Mutational analysis of a minibinder against a bacterial phosphoribohydrolase

The target was a bacterial cytokinin riboside 5'-monophosphate phosphoribohydrolase.

Target sequence: MRRICVFCGSSTGRDPVYAEQAAALGKLLAERGIGLVYGGASVGIMGIVADAALAAGGEVFGVIPQHLKRVEIAHAGLTELHVTADMHERKAKMAELSDGFLALPGGAGTLEELAEIWTWAQLGLHAKPLGLVDVAGYYRPLREFADHMVAEGFLRQEHRDLLFVDSDPAALLDAFAEYEAPDVAKWLR

Starting binder sequence: NRERLAELIAEAISLALFLGDFEAAREEVEEDGASDERKELVTQYVDANEEGLREVLEEIERQ

Modelled complex:
Amino acid sequence: MRRICVFCGSSTGRDPVYAEQAAALGKLLAERGIGLVYGGASVGIMGIVADAALAAGGEVFGVIPQHLKRVEIAHAGLTELHVTADMHERKAKMAELSDGFLALPGGAGTLEELAEIWTWAQLGLHAKPLGLVDVAGYYRPLREFADHMVAEGFLRQEHRDLLFVDSDPAALLDAFAEYEAPDVAKWLR
Amino acid sequence: NRERLAELIAEAISLALFLGDFEAAREEVEEDGASDERKELVTQYVDANEEGLREVLEEIERQ
């Protein structure tokens, strides 16, 4: 694994633990020699994870859409900054640069990014691992709802199984390193 | 055409979600007593994302 994409929010949340765990993830990626791919903004959890990775000597790749380029990015140390024409290209570029995906706690934009990359895996459009960093139980309602979707027949179990959930990001990265994607051809039969 | 319209609608949805996220961040920095510089930066993100959304909605109307 060369690079991991982290989906995260522009807010820090009500509990300091969200920022603390975001910084810990950025540091962990750097310590493992894994590059961080992220949304390119300098505020909230996004800024915290990027700053922590840079401070630990890691590589950081920002991807920001054109309409936000006039806002000061403030990260004078990014390994690369990619400017895209729109949000669609931004998400595609983030995925292209990355060997796997993690979501930290965030808002609706974070959820939309996660849902899209999860759907891409379900369709076989990529074979990369994805997971939720379940900081302080933040993702417990989403995990329970995904299980409920399966129980009610709206989500196939094999698609639910594509989404890793763990409170420990090191455990997620270890699982990613051993990941083997399902054979999508079986789904099309 | 319909494919172009679908792309613009998807883009508008993404921009609207991110606008909401940046608006929540603006409320957070006001409540936390953040520096004027940090408050201004978040406001710039809100304004830029709102402008981007408006541009896409105008393009949708032209379809």

All structures and effects on binding were predicted computationally rather than measured.

The first design introduced L15->I and R38->L into the starting binder, which served as the baseline. L15, in helix 1, lay against target H67 and M87, while R38, in helix 2, had no consistent partner. The variant was predicted to bind far less avidly than the baseline and could not be placed reliably on the target. Branching near the backbone may have suited position 15 poorly, but the two mutations were not separated.

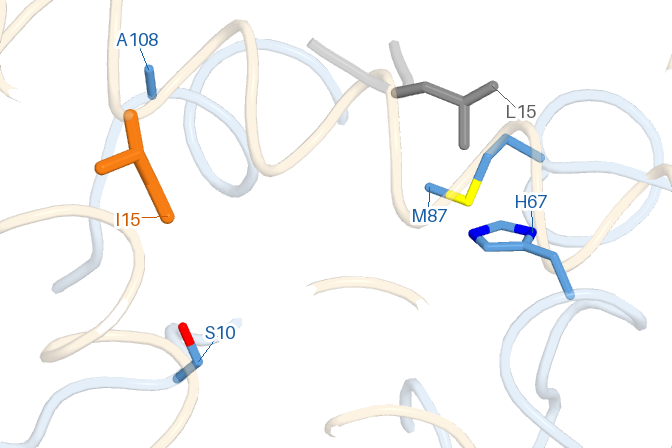
L15->I overlaid on the baseline pose near target H67 and M87, with the old side chain gray, the new one orange and target residues blue. Each close-up shows one of several predicted models, with close polar atoms joined by dashes; a bond that most other predictions lack is treated as absent in the text.

The next design combined F18->M and F22->V in helix 1. F18 contacted target M87, R90, G109 and E113, and F22 contacted target S10, V43 and L68. Together, the mutations shifted predicted binding very unfavorably. No dependable binding mode emerged, possibly because removing both rings left too little surface for packing.

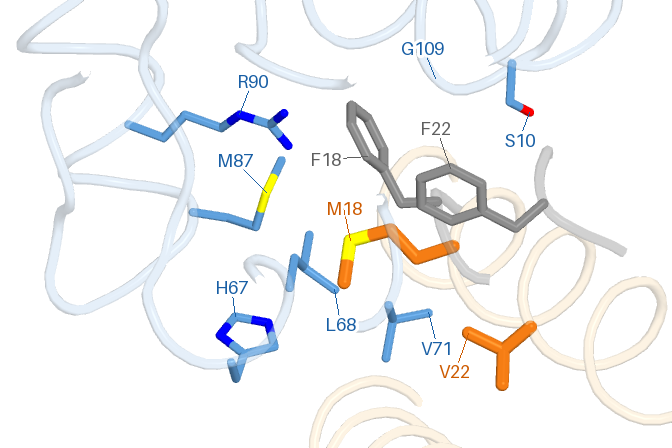
F18->M and F22->V with target S10, L68, M87, R90 and G109.

R38->E and G52->A altered helix 2, where R38 lacked a stable contact and G52 only grazed target H67. The prediction was much worse binding, with an uncertain bound structure. The sparse original contacts did not explain this loss.

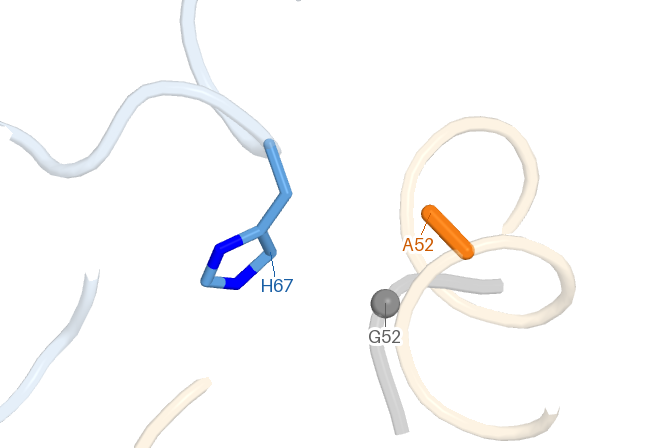
G52->A overlaid on the baseline pose beside target H67.

L17->M and F18->H changed neighboring residues in helix 1. L17 rested on target E112, and F18 on target M87, R90, G109 and E113. Predicted affinity improved, and this design became the baseline. M17 retained target E112 and also reached A108, which binder D21 now packed against too. H18 kept the ring's contacts except target R90. Flexible methionine may have fitted the surface more closely, and a polar ring may have suited the nearby target glutamates, although neither mutation was tested alone.

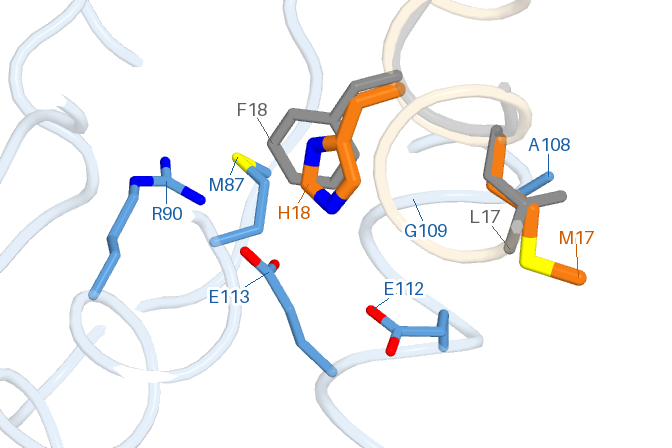
L17->M and F18->H with target M87, R90, A108, G109, E112 and E113.

E11->D and E28->L followed, both in helix 1. E11 touched target D86 and M87 and hydrogen-bonded to the backbone of M87 and H88. E28 lay along target S11 and T12, bonding to the T12 side chain and the backbone of T12 and G13. The mutant showed greatly diminished binding in the model and had no reliable placement. Aspartate may have been too short to reach the backbone, and a leucine side chain cannot form hydrogen bonds.

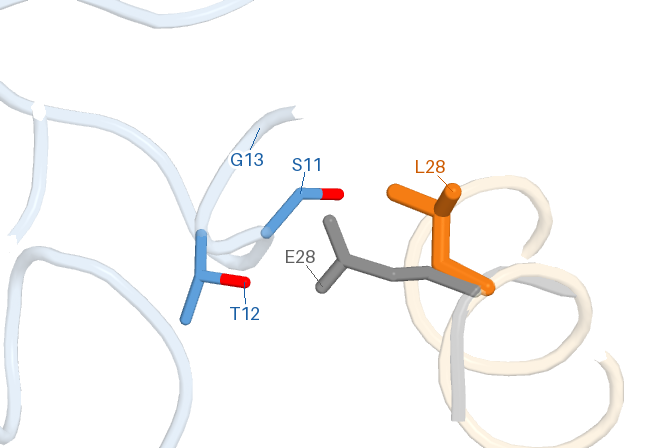
E28->L overlaid on the baseline pose near target S11, T12 and G13.

Another design paired D32->K in helix 1 with E51->D in helix 2. D32 had no persistent contact, whereas E51 formed a salt bridge with target R70. The variant was expected to bind more avidly than the baseline and replaced it. K32 hydrogen-bonded to target T12 and the backbone of G13, and D51 preserved the salt bridge. The long lysine plausibly extended the binder's hold on this loop, though the aspartate may also have contributed.

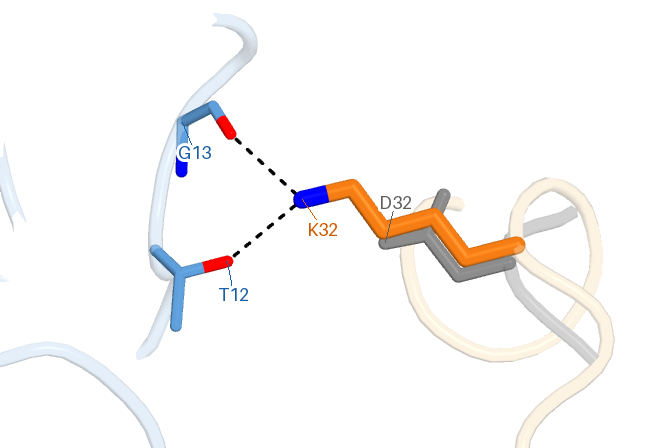
D32->K with target T12 and G13.

D21->V and F22->L were then made in helix 1. D21 packed against target G107 and A108, hydrogen-bonded to the backbone of A108 and G109, and used its own backbone to bond to target S10, which F22 also touched. Placed in the baseline, the pair moved computed binding sharply downward and left the complex poorly defined. Loss of the carboxylate, a good acceptor for backbone amides, was a plausible cause, as was loss of the ring.

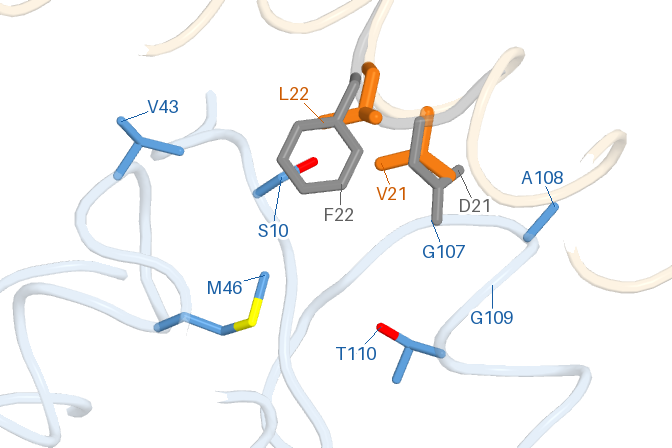
D21->V and F22->L overlaid on the baseline pose near target S10, G107, A108 and G109.

L41->A and L53->M lay in helix 2. L41 leaned on target V43, and L53 had no regular contact. Binding was predicted to be far worse. A41 only brushed target V43 and I73, and M53 remained unengaged. Binder Y45 gained packing with target S10, M46 and I73, but binder L15, H18 and F22 lost theirs with target H67, E113 and S10, respectively. Shortening residue 41 may have let the binder shift at the expense of helix 1.

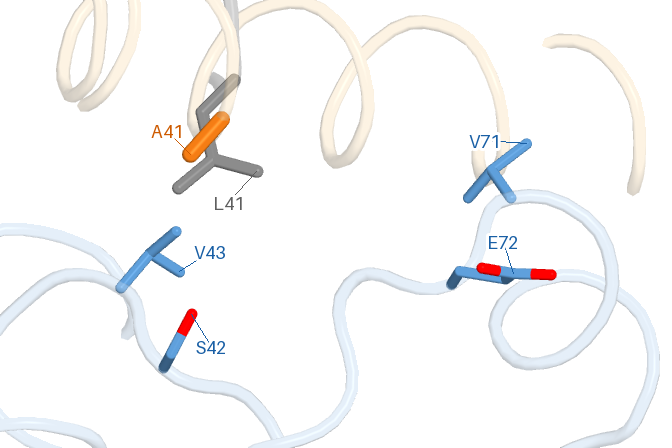
L41->A with target S42, V43, V71 and E72.

K32->M and L41->M put a methionine in each helix. K32 had hydrogen-bonded to target T12 and G13, and L41 had contacted target V43. Modelled affinity fell far below the baseline, and no trustworthy arrangement was found. Methionine lacks lysine's amino group, so the loop bonds were probably forfeited, although a poorer fit at position 41 was also possible.

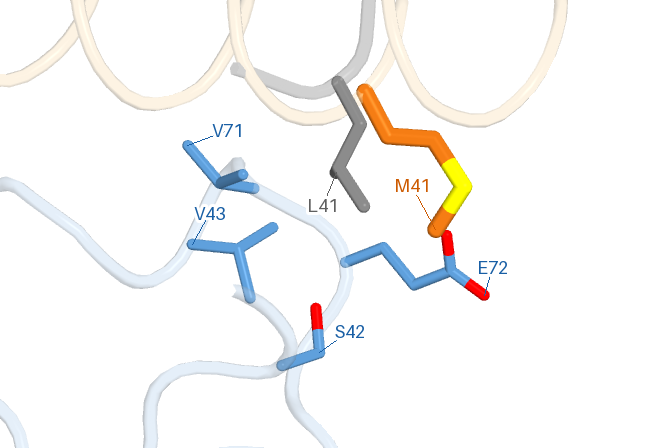
L41->M overlaid on the baseline pose near target S42, V43, V71 and E72.

A25->N in helix 1 was combined with Y45->M in helix 2. A25 sat against target S10 and bonded through its backbone to S11. Y45 contacted target A41, V43 and V71, with hydrogen bonds to S42 and the backbone of S42 and E72. Predicted binding of the mutant was greatly diminished. N25 kept alanine's contacts, adding packing with target S11 and a bond to the S10 backbone. M45 instead lay against target L68, V71 and E72 without hydrogen bonds. Its departure from the loop around target V43 may have outweighed the additions, or asparagine may have fitted awkwardly.

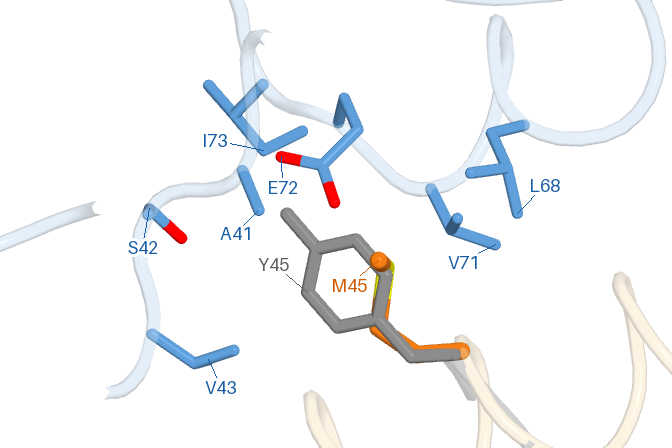
Y45->M with target A41, S42, V43, L68, V71 and E72.

The following design carried M17->N in helix 1 and Q44->F in helix 2. M17 had touched target A108 and E112, and Q44 target V71. The variant was predicted to bind less avidly than the baseline. N17 retained only target A108, while F44 moved onto target L68 and R70. Despite some new packing elsewhere, binder D51 lost its salt bridge, and binder H18 and Y45 lost contact with target E113 and V71, respectively. Asparagine was perhaps too short, and the bulky ring may have disturbed its neighbors.

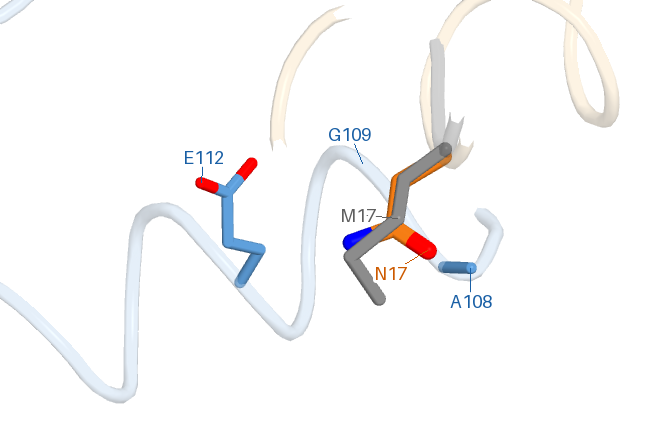
M17->N with target A108, G109 and E112.

D21->E was paired with R38->H. D21 engaged target S10 and the segment from G107 to G109. In this baseline, R38 touched target V43 and bonded to the S42 backbone. The mutations shifted predicted binding unfavorably. E21 nevertheless bonded to the target backbone from G107 through T110 and to the T110 side chain, and binder H18 and Y45 also gained hydrogen bonds. H38 kept target V43 but lost S42. That loss, or the cost of ordering a longer acidic side chain, may have offset the added bonds.

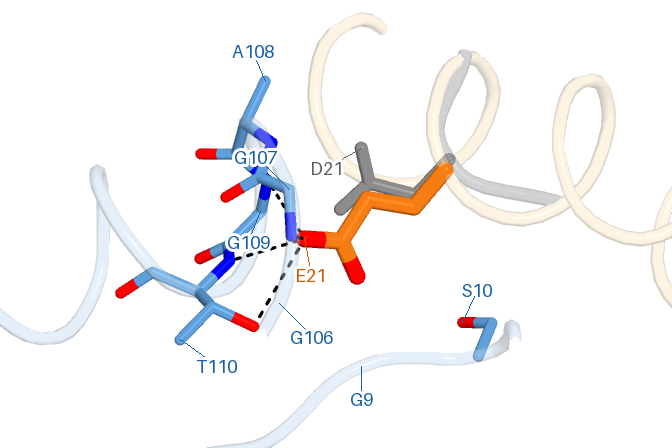
D21->E with target S10, G107, A108, G109 and T110.

S14->I and E28->T both lay in helix 1. S14 made only marginal contact with target M87, K91 and E112, while E28 engaged the target loop from S11 to G13. The computed outcome was far worse, with no well-defined complex. Threonine probably lacked the reach of glutamate, and isoleucine may have crowded the interface.

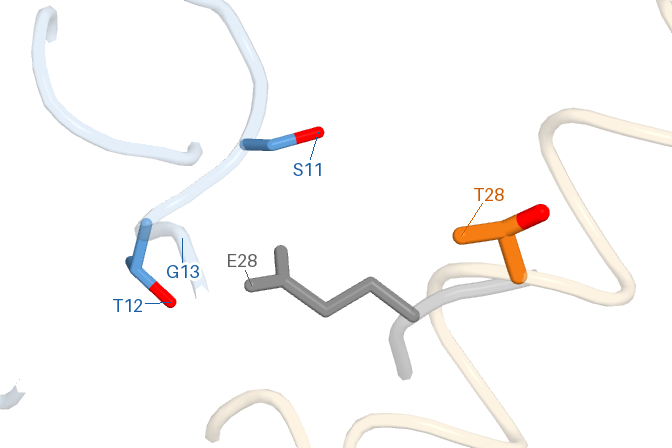
E28->T overlaid on the baseline pose near target S11, T12 and G13.

E11->M and E28->S replaced two glutamates. E11 bonded to the backbone of target M87 and H88, close to the like-charged D86, and E28 bonded to target T12 and G13. Predicted affinity dropped steeply relative to the baseline, and the binder's position was uncertain. Any relief of repulsion from target D86 apparently failed to compensate for removing the carboxylates.

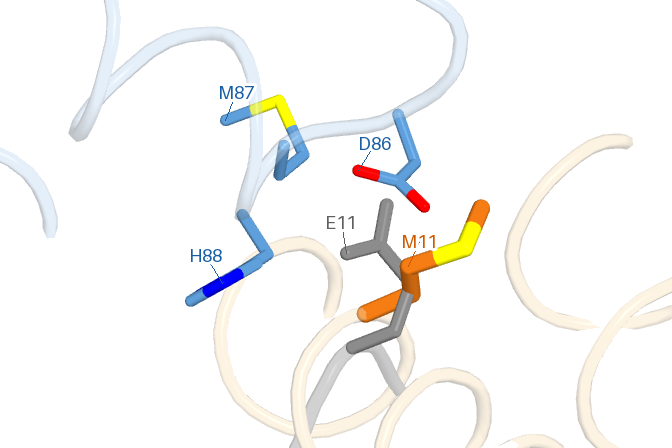
E11->M overlaid on the baseline pose near target D86, M87 and H88.

R38->K and Y45->I were introduced in helix 2. Both original residues bonded to target S42 and touched V43, and Y45 also engaged target A41, V71 and E72. Predicted binding of the mutant was roughly preserved, and the baseline was kept. K38 made no lasting contact, while I45 packed against target V43 and I73. The hydrogen bonds of both residues thus appeared dispensable here, perhaps because isoleucine maintained nonpolar contact with target V43.

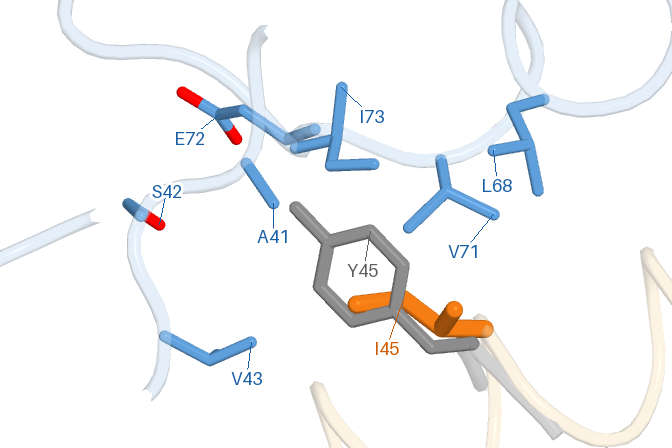
Y45->I with target A41, S42, V43, V71 and I73.

H18->Q and D51->Q placed a glutamine in each helix. In the baseline, H18 contacted target M87, G109 and E113 and hydrogen-bonded to E112, and D51 paired with target R70. The mutations had an unfavorable effect on modelled binding. Q18 retained only target M87, and Q51 had no steady partner, although binder S14 and Y45 gained contacts. Loss of the ring's interactions, the salt bridge or both probably accounted for the decline.

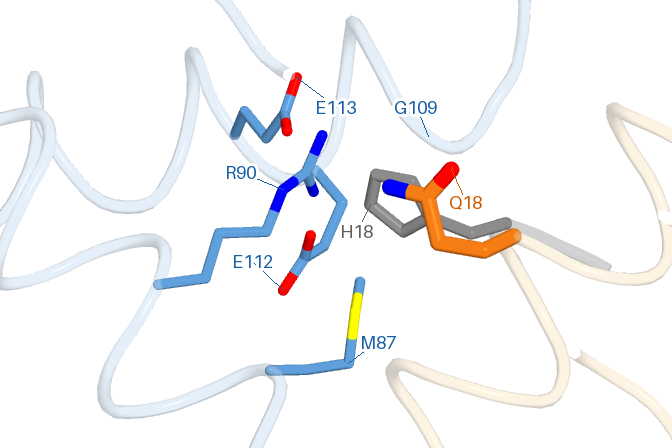
H18->Q with target M87, G109, E112 and E113.

F22->M and Y45->Q replaced an aromatic residue in each helix. F22 had rested on target S10, and Y45 had spanned the target loops around V43 and V71. The prediction was much weaker binding. Both new side chains only skimmed the target. Binder A48 gained contact with target V71, but binder D21 lost its bond to target S10 and binder D51 its salt bridge. The flexible replacements probably filled the interface less well than the rings.

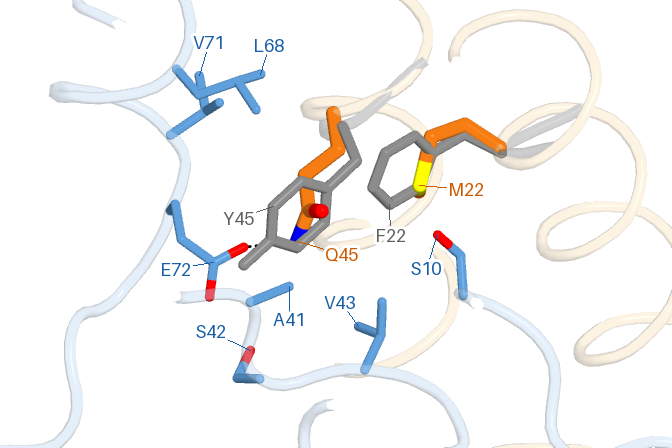
F22->M and Y45->Q with target S10, V43, L68, V71 and E72.

The best design overall carried L17->M, F18->H, D32->K and E51->D. It had a confidently modelled interface and was predicted to bind far better than the starting binder.

Final binder sequence: NRERLAELIAEAISLAMHLGDFEAAREEVEEKGASDERKELVTQYVDANEDGLREVLEEIERQ

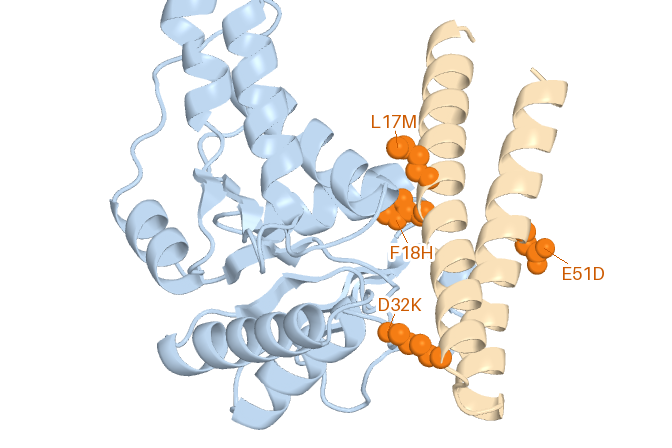
The final complex, with the target pale blue, the binder pale orange and side chains that differ from the start as orange spheres.

Taken together, the predictions favored a helix 1 that offered polar groups to the target backbone, although paired mutations made each positional preference an inference. Its apparent anchors were E11 at target M87 and H88, D21 at target A108 and G109, and E28 and K32 at target T12 and G13. Between them, the favored packing came from L15 against target H67 and M87, methionine at 17 across target A108 and E112, histidine at 18 beside target M87, E112 and E113, and F22 and a small A25 against target S10. In helix 2, the predictions favored leucine at 41 and tyrosine or isoleucine at 45 against target V43, with an acidic residue at 51 facing target R70.

The predictions disfavored designs that removed the anchoring charges or changed the length of the acidic anchors, gave up the rings at 18 or 22, or shortened residues 17 or 41. Designs with added bulk at 14, 25 or 44, or with methionine or glutamine at 45, also fared poorly. Additional hydrogen bonds did not ensure better predicted binding, which seemed to depend on side chains reaching their partners without displacing the rest of the interface.